# Substitutions in a minibinder against a Gimesia monooxygenase

The target is an antibiotic biosynthesis monooxygenase from Gimesia, and the sequence shown may be one domain of it. The site comprises a β-strand, a neighbouring helix and nearby loops.

Target sequence: MQETRKTPCYAVIFTSTQTDTQQGYTEMAARMQELAQQQPGFIRMESVRSPEGKGITISYWQDLPSIRGWKENPEHQEAQRLGKQKWYRDFTIEIAKIESVSHFPQD

Starting minibinder, 74 residues: HKLTHLELLLYLRAIVRYRMGLTPYPSYWAQYEAERVGDGVIYRAVVGFPGEPPRVREYTLAELEALVEEWKRR

Here is the predicted structure of the unmutated complex.
Amino acid sequence: MQETRKTPCYAVIFTSTQTDTQQGYTEMAARMQELAQQQPGFIRMESVRSPEGKGITISYWQDLPSIRGWKENPEHQEAQRLGKQKWYRDFTIEIAKIESVSHFPQD
Amino acid sequence: HKLTHLELLLYLRAIVRYRMGLTPYPSYWAQYEAERVGDGVIYRAVVGFPGEPPRVREYTLAELEALVEEWKRR
């Protein structure tokens, strides 16, 4: 049986609202995006943030062990601690299994 | 009707994904943000690929609105 490249992947959905304290945030966020890109099982990540500080980041991973490895990364844990301490007023993290993908328009 | 900041960011995302061929690109990160600078807003797309410096594009409101109008005519 051939390993399928279409095994459903997983999404980590991070929604947040920033505080007024944003010193150091942009640098840490850029570091975290580059670090996540280097993690086993990383597929892609996209984020959007309004000027009012509301943001959504979705990262896509091959499997749940890959997400767990990212959660356990020490630099990522430090970034999460700083986020709770000073950068985010609130956030929610959801892990979802992707059952299908469609695109419009096609490439 | 005037576009909201969110709508402008969603158009920016669509345009960047198309022009850079991000779908179905297998690995990248992308950030789309609007930042208040003085009396205006700067719209920024940042895209990173493995082993490369991030690629950055910035637009004023007027520049992004013009880009969106061009996109709509496709």
């Amino acid at each position: 049986m051939q390993e399928t490249r279409k095994t459903p992947c997983y999404a980590v959905i991070f929604t947040s609202t920033q505080t007024d304290t944003q010193q150091g945030y942009t640098e840490m966020a850029a570091r975290m995006q580059e670090l996540a890109q280097q993690q086993p099982g990383f597929i892609r990540m996209e984020s959007v943030r309004s000027p009012e500080g509301k943001g959504i980041t979705i990262s896509y991973w091959q499997d749940l062990p890959s997400i767990r490895g990212w959660k356990e990364n020490p630099e990522h844990q430090e970034a999460q601690r700083l986020g709770k301490q000073k950068w985010y007023r609130d956030f929610t993290i959801e892990i979802a299994k992707i059952e299908s993908v469609s695109h419009f328009p096609q490439d | 009707h005037k576009l909201t900041h969110l709508e402008l960011l969603l158009y920016l995302r669509a345009i960047v994904r198309y022009r850079m061929g991000l779908t179905p690109y297998p690995s990248y990160w992308a950030q789309y943000e609007a930042e208040r600078v003085g009396d205006g807003v700067i719209y920024r797309a940042v895209v990173g690929f493995p082993g490369e410096p991030p690629r950055v594009r910035e637009y004023t409101l007027a520049e992004l609105e013009a880009l969106v109008e061009e996109w709509k005519r496709r």

All structures and outcomes described here come from computation, and none from laboratory measurement.

In the starting model, the binder's first strand pairs with the target strand, through backbone hydrogen bonds from binder Y28, A30, Y32 and A34 to target M45, S47 and R49. Binder W29 and Q31 face the target helix, while R13 and R17 of the binder's first helix form salt bridges with target E46.

Every substitution is in the binder. Each mutant is made from, and compared with, the best design so far, called the reference.

## W29->K, A30->K and Q31->I

The combination W29->K, A30->K and Q31->I is predicted to be harmful. In the reference, binder W29 rests against target Q33, E34, Q37 and M45, binder A30 pairs with the target strand, and binder Q31 hydrogen-bonds to target Q33. The mutant cannot be placed reliably, perhaps because three consecutive interface residues change at once.

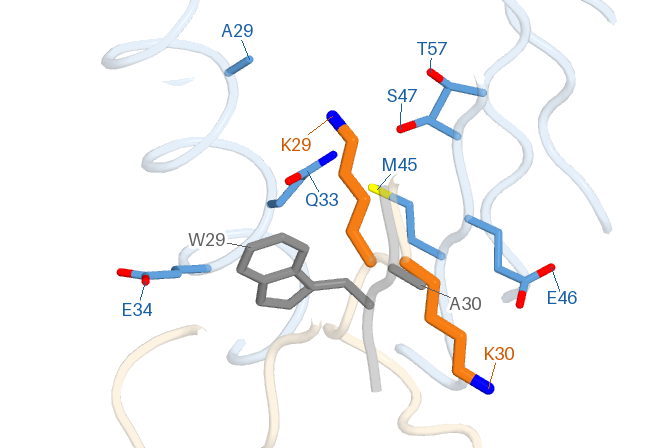
W29->K and A30->K, overlaid on the reference pose near target Q33, M45 and E46, with old side chains gray, new ones orange and target residues blue. Throughout, dashed lines are the polar contacts of just the one model drawn; the text follows the consensus of the predictions, so the two can differ.

## H5->L, W29->S and Q31->S

Together, H5->L, W29->S and Q31->S are also predicted to be harmful. They remove the histidine lying against target P51 and shorten both side chains that reach target Q33. Reduced packing is a possible cause, but no dependable complex emerges to show it.

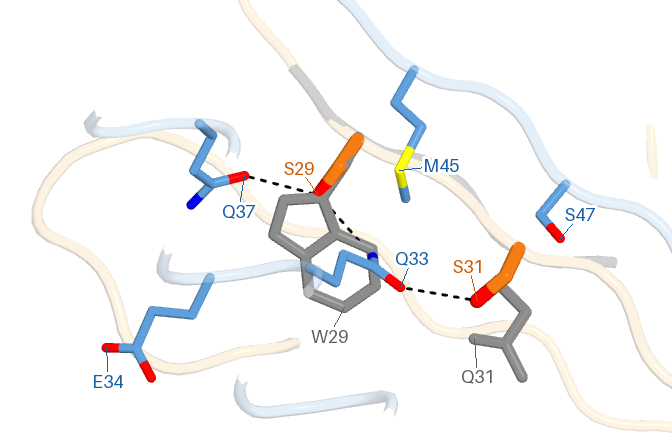
W29->S and Q31->S beside target Q33, Q37 and M45.

## Y28->W and W29->S

Pairing Y28->W with W29->S is predicted to be helpful, and this mutant becomes the reference. Like the tyrosine, binder W28 lies on target R44 and E46; it gives up a hydrogen bond to the latter but extends the backbone pairing to target I43. Binder S29 hydrogen-bonds to target Q33 and Q37, whose amides suit a small hydroxyl group.

Binder S27 and Q31 gain bonds to the target backbone, while binder G48 and P50 loosen from target Q37. Since the previous mutant also carries W29->S, the serine evidently does not guarantee a gain.

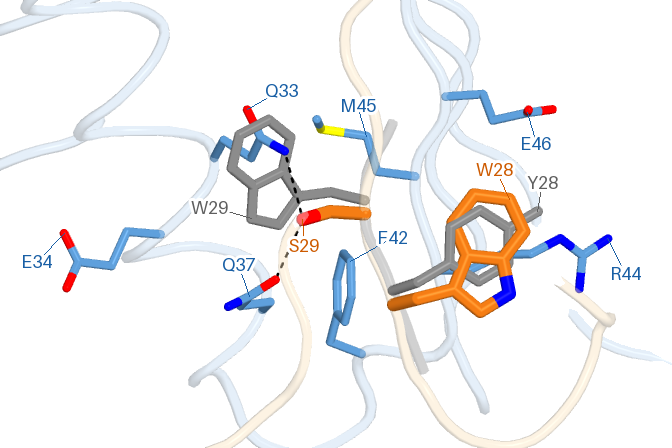
Y28->W and W29->S with target Q33, Q37, R44, M45 and E46.

## R13->L, S29->F and G48->S

R13->L, S29->F and G48->S are predicted to be very harmful as a set. Leucine cannot keep the salt bridge to target E46, nor phenylalanine the serine's side-chain hydrogen bonds, whereas binder G48 has little contact to lose. The polar losses are plausible causes, although the mutant's position is uncertain.

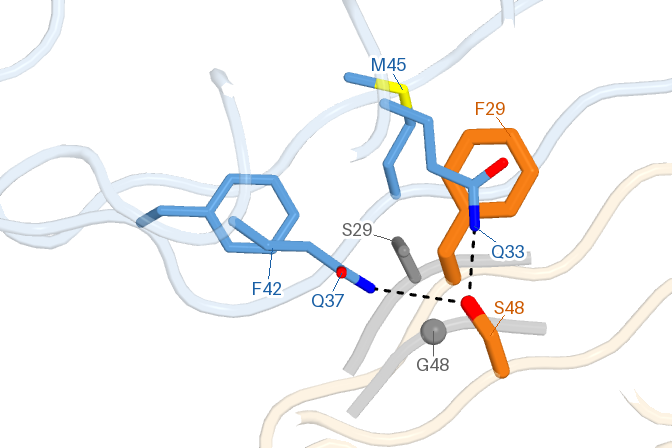
S29->F and G48->S near target Q33, Q37 and M45.

## W28->S and V41->Y

The mutant carrying W28->S and V41->Y is predicted to be harmful, and has no well-defined binding mode. Binder V41, on the second strand, makes no lasting contact in the reference, so suspicion falls on losing the ring that covers target R44 and E46.

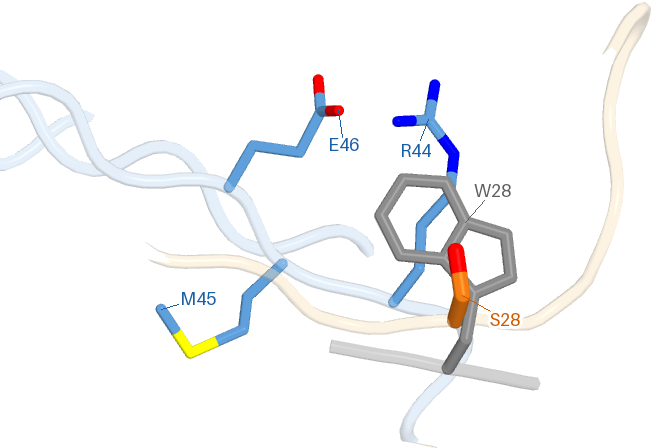
W28->S opposite target R44, M45 and E46.

## S29->L and A30->H

Combining S29->L with A30->H is predicted to be harmful. Binder L29 still touches target Q33 and M45 but loses the serine's hydrogen bonds. Binder H30 keeps the strand pairing and adds contact with target E46. The binder shifts, its W28 leaving target R44 for target Q33, Q37 and F42, which suggests that the larger side chains fit the earlier arrangement poorly.

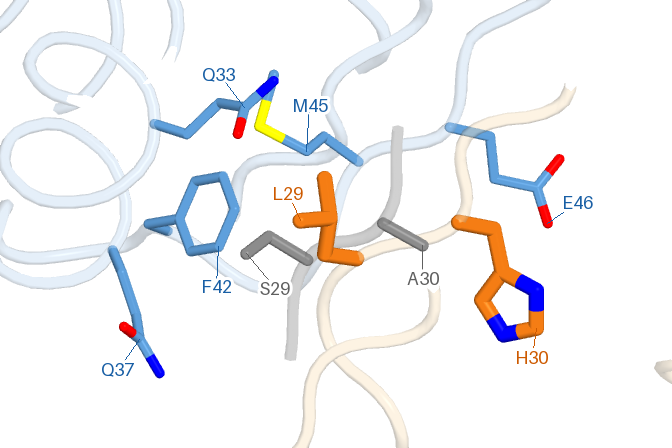
S29->L and A30->H among target Q33, Q37, M45 and E46.

## H5->P, V41->W and K72->R

H5->P, V41->W and K72->R are predicted to be helpful, and all three are carried forward. Proline preserves the histidine's contact with target P51, and the tryptophan now reaches that residue too. Binder position 72, in the second helix, stays clear of the interface.

Aromatic rings pack well against proline, which may outweigh the loss of backbone bonds from binder S29 and A34 and of contact between binder R36 and target P51.

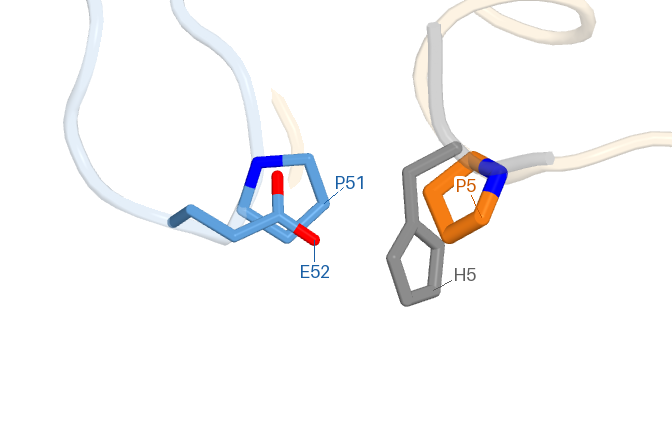
H5->P next to target P51 and E52.

## P24->E, R36->K and P50->R

The set P24->E, R36->K and P50->R is predicted to be helpful, giving a new reference. Binder positions 24 and 36 have no persistent contact before or after. Where binder P50 only grazes target Q37, the arginine extends from its loop to lie against target Q38 and hydrogen-bond to its backbone. This added reach is the likeliest explanation.

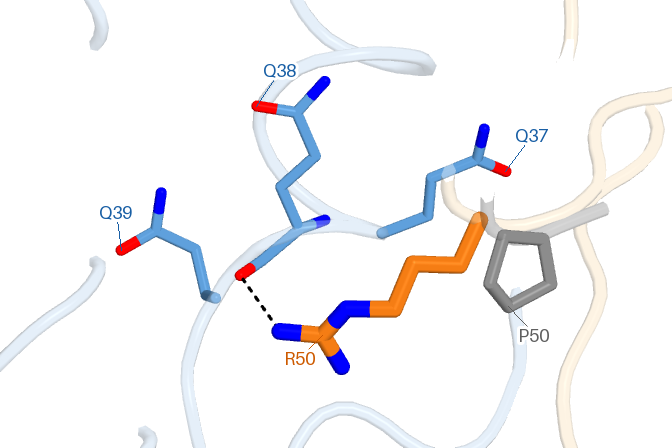
P50->R alongside target Q37, Q38 and Q39.

## Y32->D, E33->F and R50->L

Introducing Y32->D, E33->F and R50->L is predicted to be severely harmful, leaving no credible docked arrangement. Binder Y32 covers target E46 and V48 and hydrogen-bonds to the glutamate; aspartate would remove the ring and bring like charges together. Leucine also lacks the arginine's means of bonding to target Q38. Binder E33 has only marginal contact beforehand.

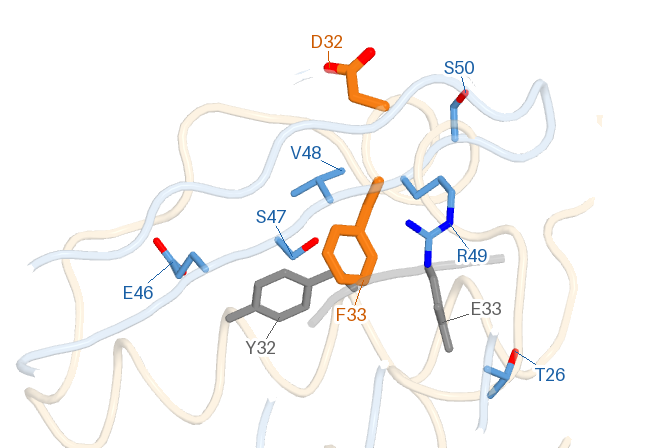
Y32->D and E33->F, overlaid on the reference pose near target E46, V48 and R49.

## E35->D and F49->L

E35->D with F49->L is predicted to be harmful. Either acid at binder position 35 merely brushes target T26. The backbone bond to target Q37 passes from binder position 49 to binder G48, and binder R50 loses its hold on target Q38. The phenylalanine may therefore help to position this loop.

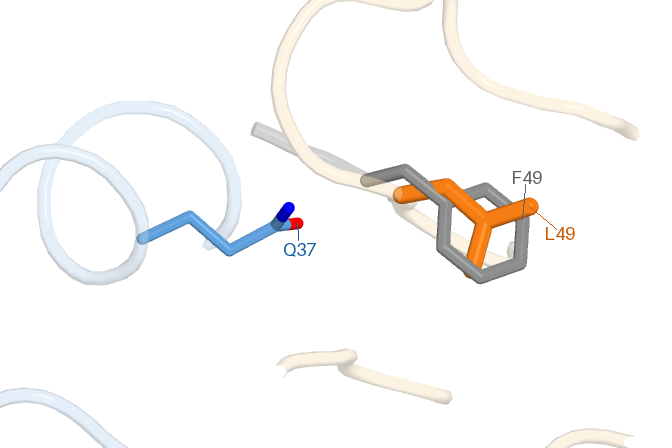
F49->L beside target Q37.

## S29->R and G48->K

The pair S29->R and G48->K is predicted to be harmful. Binder R29 retains hydrogen bonds to target Q33 and Q37 and adds a salt bridge to target E34, while binder K48 gains a backbone bond to target Q37. However, binder Q31 loses contact with target A29 and M45, and binder Y32 packs less against target E46. The new contacts may come at the expense of fit further along the strand.

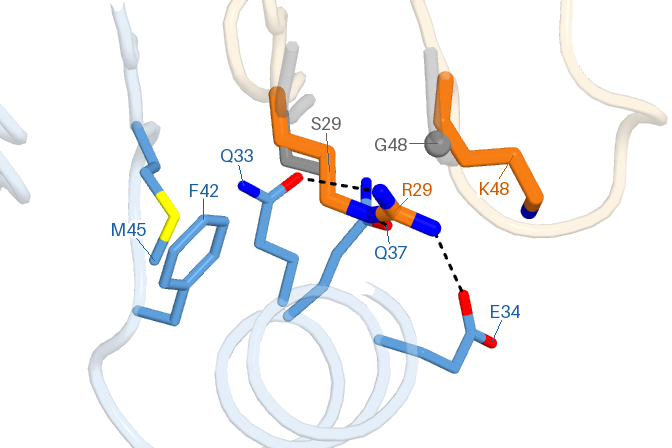
S29->R and G48->K facing target Q33, E34 and Q37.

## A30->L and R50->K

A30->L and R50->K are predicted to be strongly harmful together. Binder L30 keeps the backbone pairing, but lysine does not reproduce the arginine's bond to target Q38. Binder L9, Y32 and A34 lose interactions with target V48, E46 and P51, respectively, although new contacts appear elsewhere. Extra bulk at position 30 may alter how the binder sits, compounding the loss at the loop.

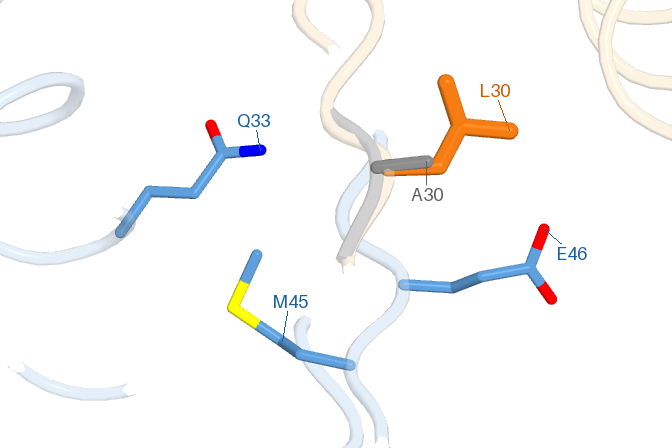
A30->L with target Q33, M45 and E46.

## L9->V and S29->D

Making L9->V alongside S29->D is predicted to be very harmful. Valine shortens the side chain that meets target V48, and aspartate puts a charge beside hydrophobic target M45, not far from acidic target E34. Either could matter, but the modelled complex is too uncertain to tell.

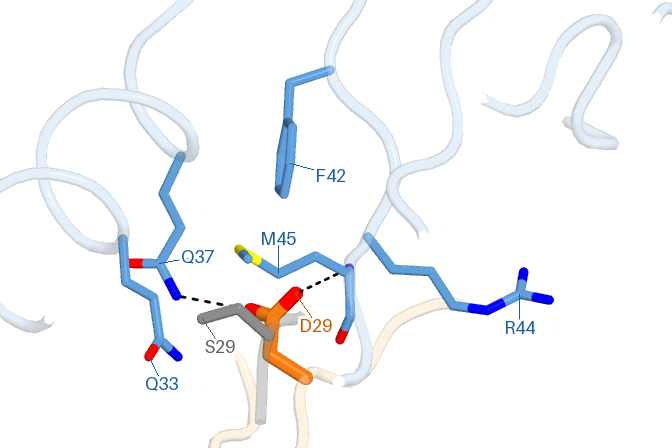
S29->D near target Q33, Q37 and M45.

## R17->Q, E24->R and R44->F

Jointly, R17->Q, E24->R and R44->F are predicted to be highly harmful, and the binder finds no reliable placement. In the reference, binder E24 and binder R44 make little or no contact, whereas binder R17 forms a salt bridge with target E46. Neutral glutamine cannot supply that charge pairing, which may account for part of the decline.

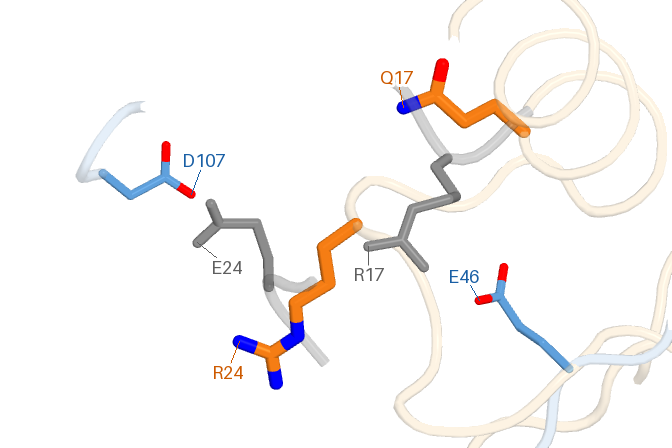
R17->Q and E24->R, overlaid on the reference pose with target E46 and D107.

## L9->R and Q31->K

The effect of L9->R with Q31->K is predicted to be very harmful. Binder R9 reaches beyond the leucine's partner, target V48, as far as target P51, and bonds to the backbone of target R49. Binder Y32 loses its own backbone bond to that residue, suggesting that the arginine disturbs the strand pairing. Binder K31 still touches target Q33 and S47, but lacks the glutamine's hydrogen bonds and its contact with target M45.

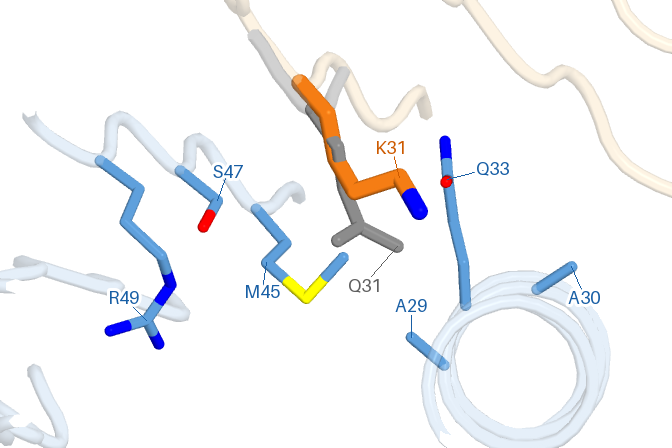
Q31->K among target A29, Q33, M45 and S47.

## A30->K, Q31->F and E33->R

A30->K, Q31->F and E33->R are predicted to be severely harmful in combination. Lysine adds bulk and charge within the paired strand, phenylalanine cannot make the glutamine's hydrogen bonds, and arginine could be repelled by nearby target R49. Without a trustworthy model of the complex, these possibilities cannot be separated.

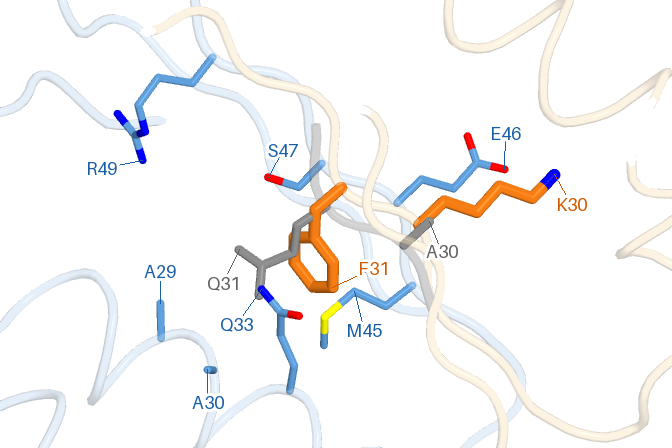
Q31->F and A30->K near target Q33, M45, E46 and S47.

## P26->N and Q31->F

P26->N with Q31->F is predicted to be helpful, and both are kept. Binder N26, in a loop, only skims target I43 and R44. Binder F31 gives up hydrogen bonds to target A29 and Q33 but stays against target Q33, M45 and S47, while binder L9 loses contact with target V48.

A ring may suit the methionine well enough to repay these losses. The previous mutant's decline thus probably involves A30->K or E33->R, although P26->N prevents a clean comparison.

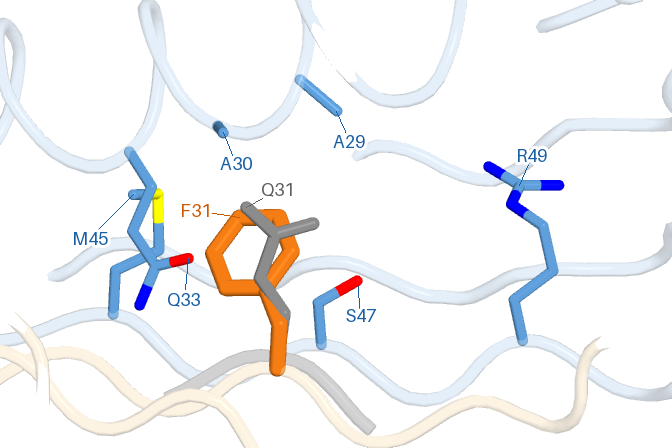
Q31->F with target A29, Q33, M45 and S47.

## The resulting design

The last mutant is the best overall, and its accumulated substitutions are predicted to be very helpful relative to the start: H5->P, P24->E, P26->N, Y28->W, W29->S, Q31->F, R36->K, V41->W, P50->R and K72->R. In its model, binder E24 also lies against target R44 and H103.

Final sequence: HKLTPLELLLYLRAIVRYRMGLTEYNSWSAFYEAEKVGDGWIYRAVVGFRGEPPRVREYTLAELEALVEEWRRR

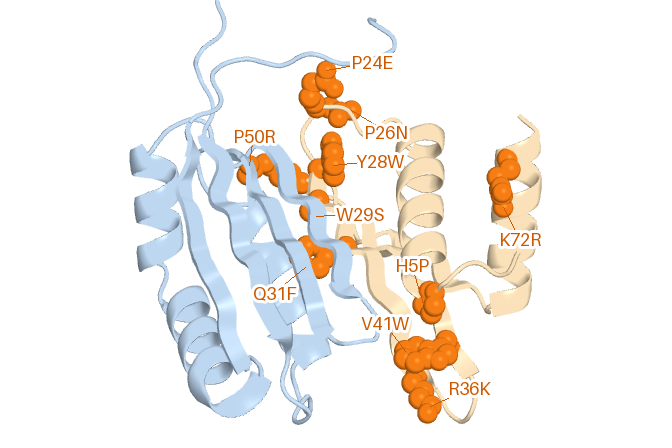
The whole final complex, with the target pale blue, the binder pale orange and side chains that differ from the start as orange spheres.

## What the target wants from a binder

The predictions favor a binder strand whose backbone pairs with target I43 to R49 through binder positions 28, 30 and 32. Side-chain preferences are inferences, since no substitution is tested alone. Along the binder strand, they point to tryptophan at 28, a small neutral hydrogen-bonding residue at 29, alanine at 30, phenylalanine at 31 and tyrosine at 32.

Around this strand, the models favor binder arginines at 13 and 17 for target E46, proline at 5 and tryptophan at 41 for target P51, and arginine at 50 for the backbone of target Q38. They disfavor mutants that enlarge binder position 30, replace the serine at 29 with bulk or charge, remove the rings at 28 or 32, or break the salt bridges to target E46. Added contacts are not expected to strengthen binding when they displace those along the paired strands.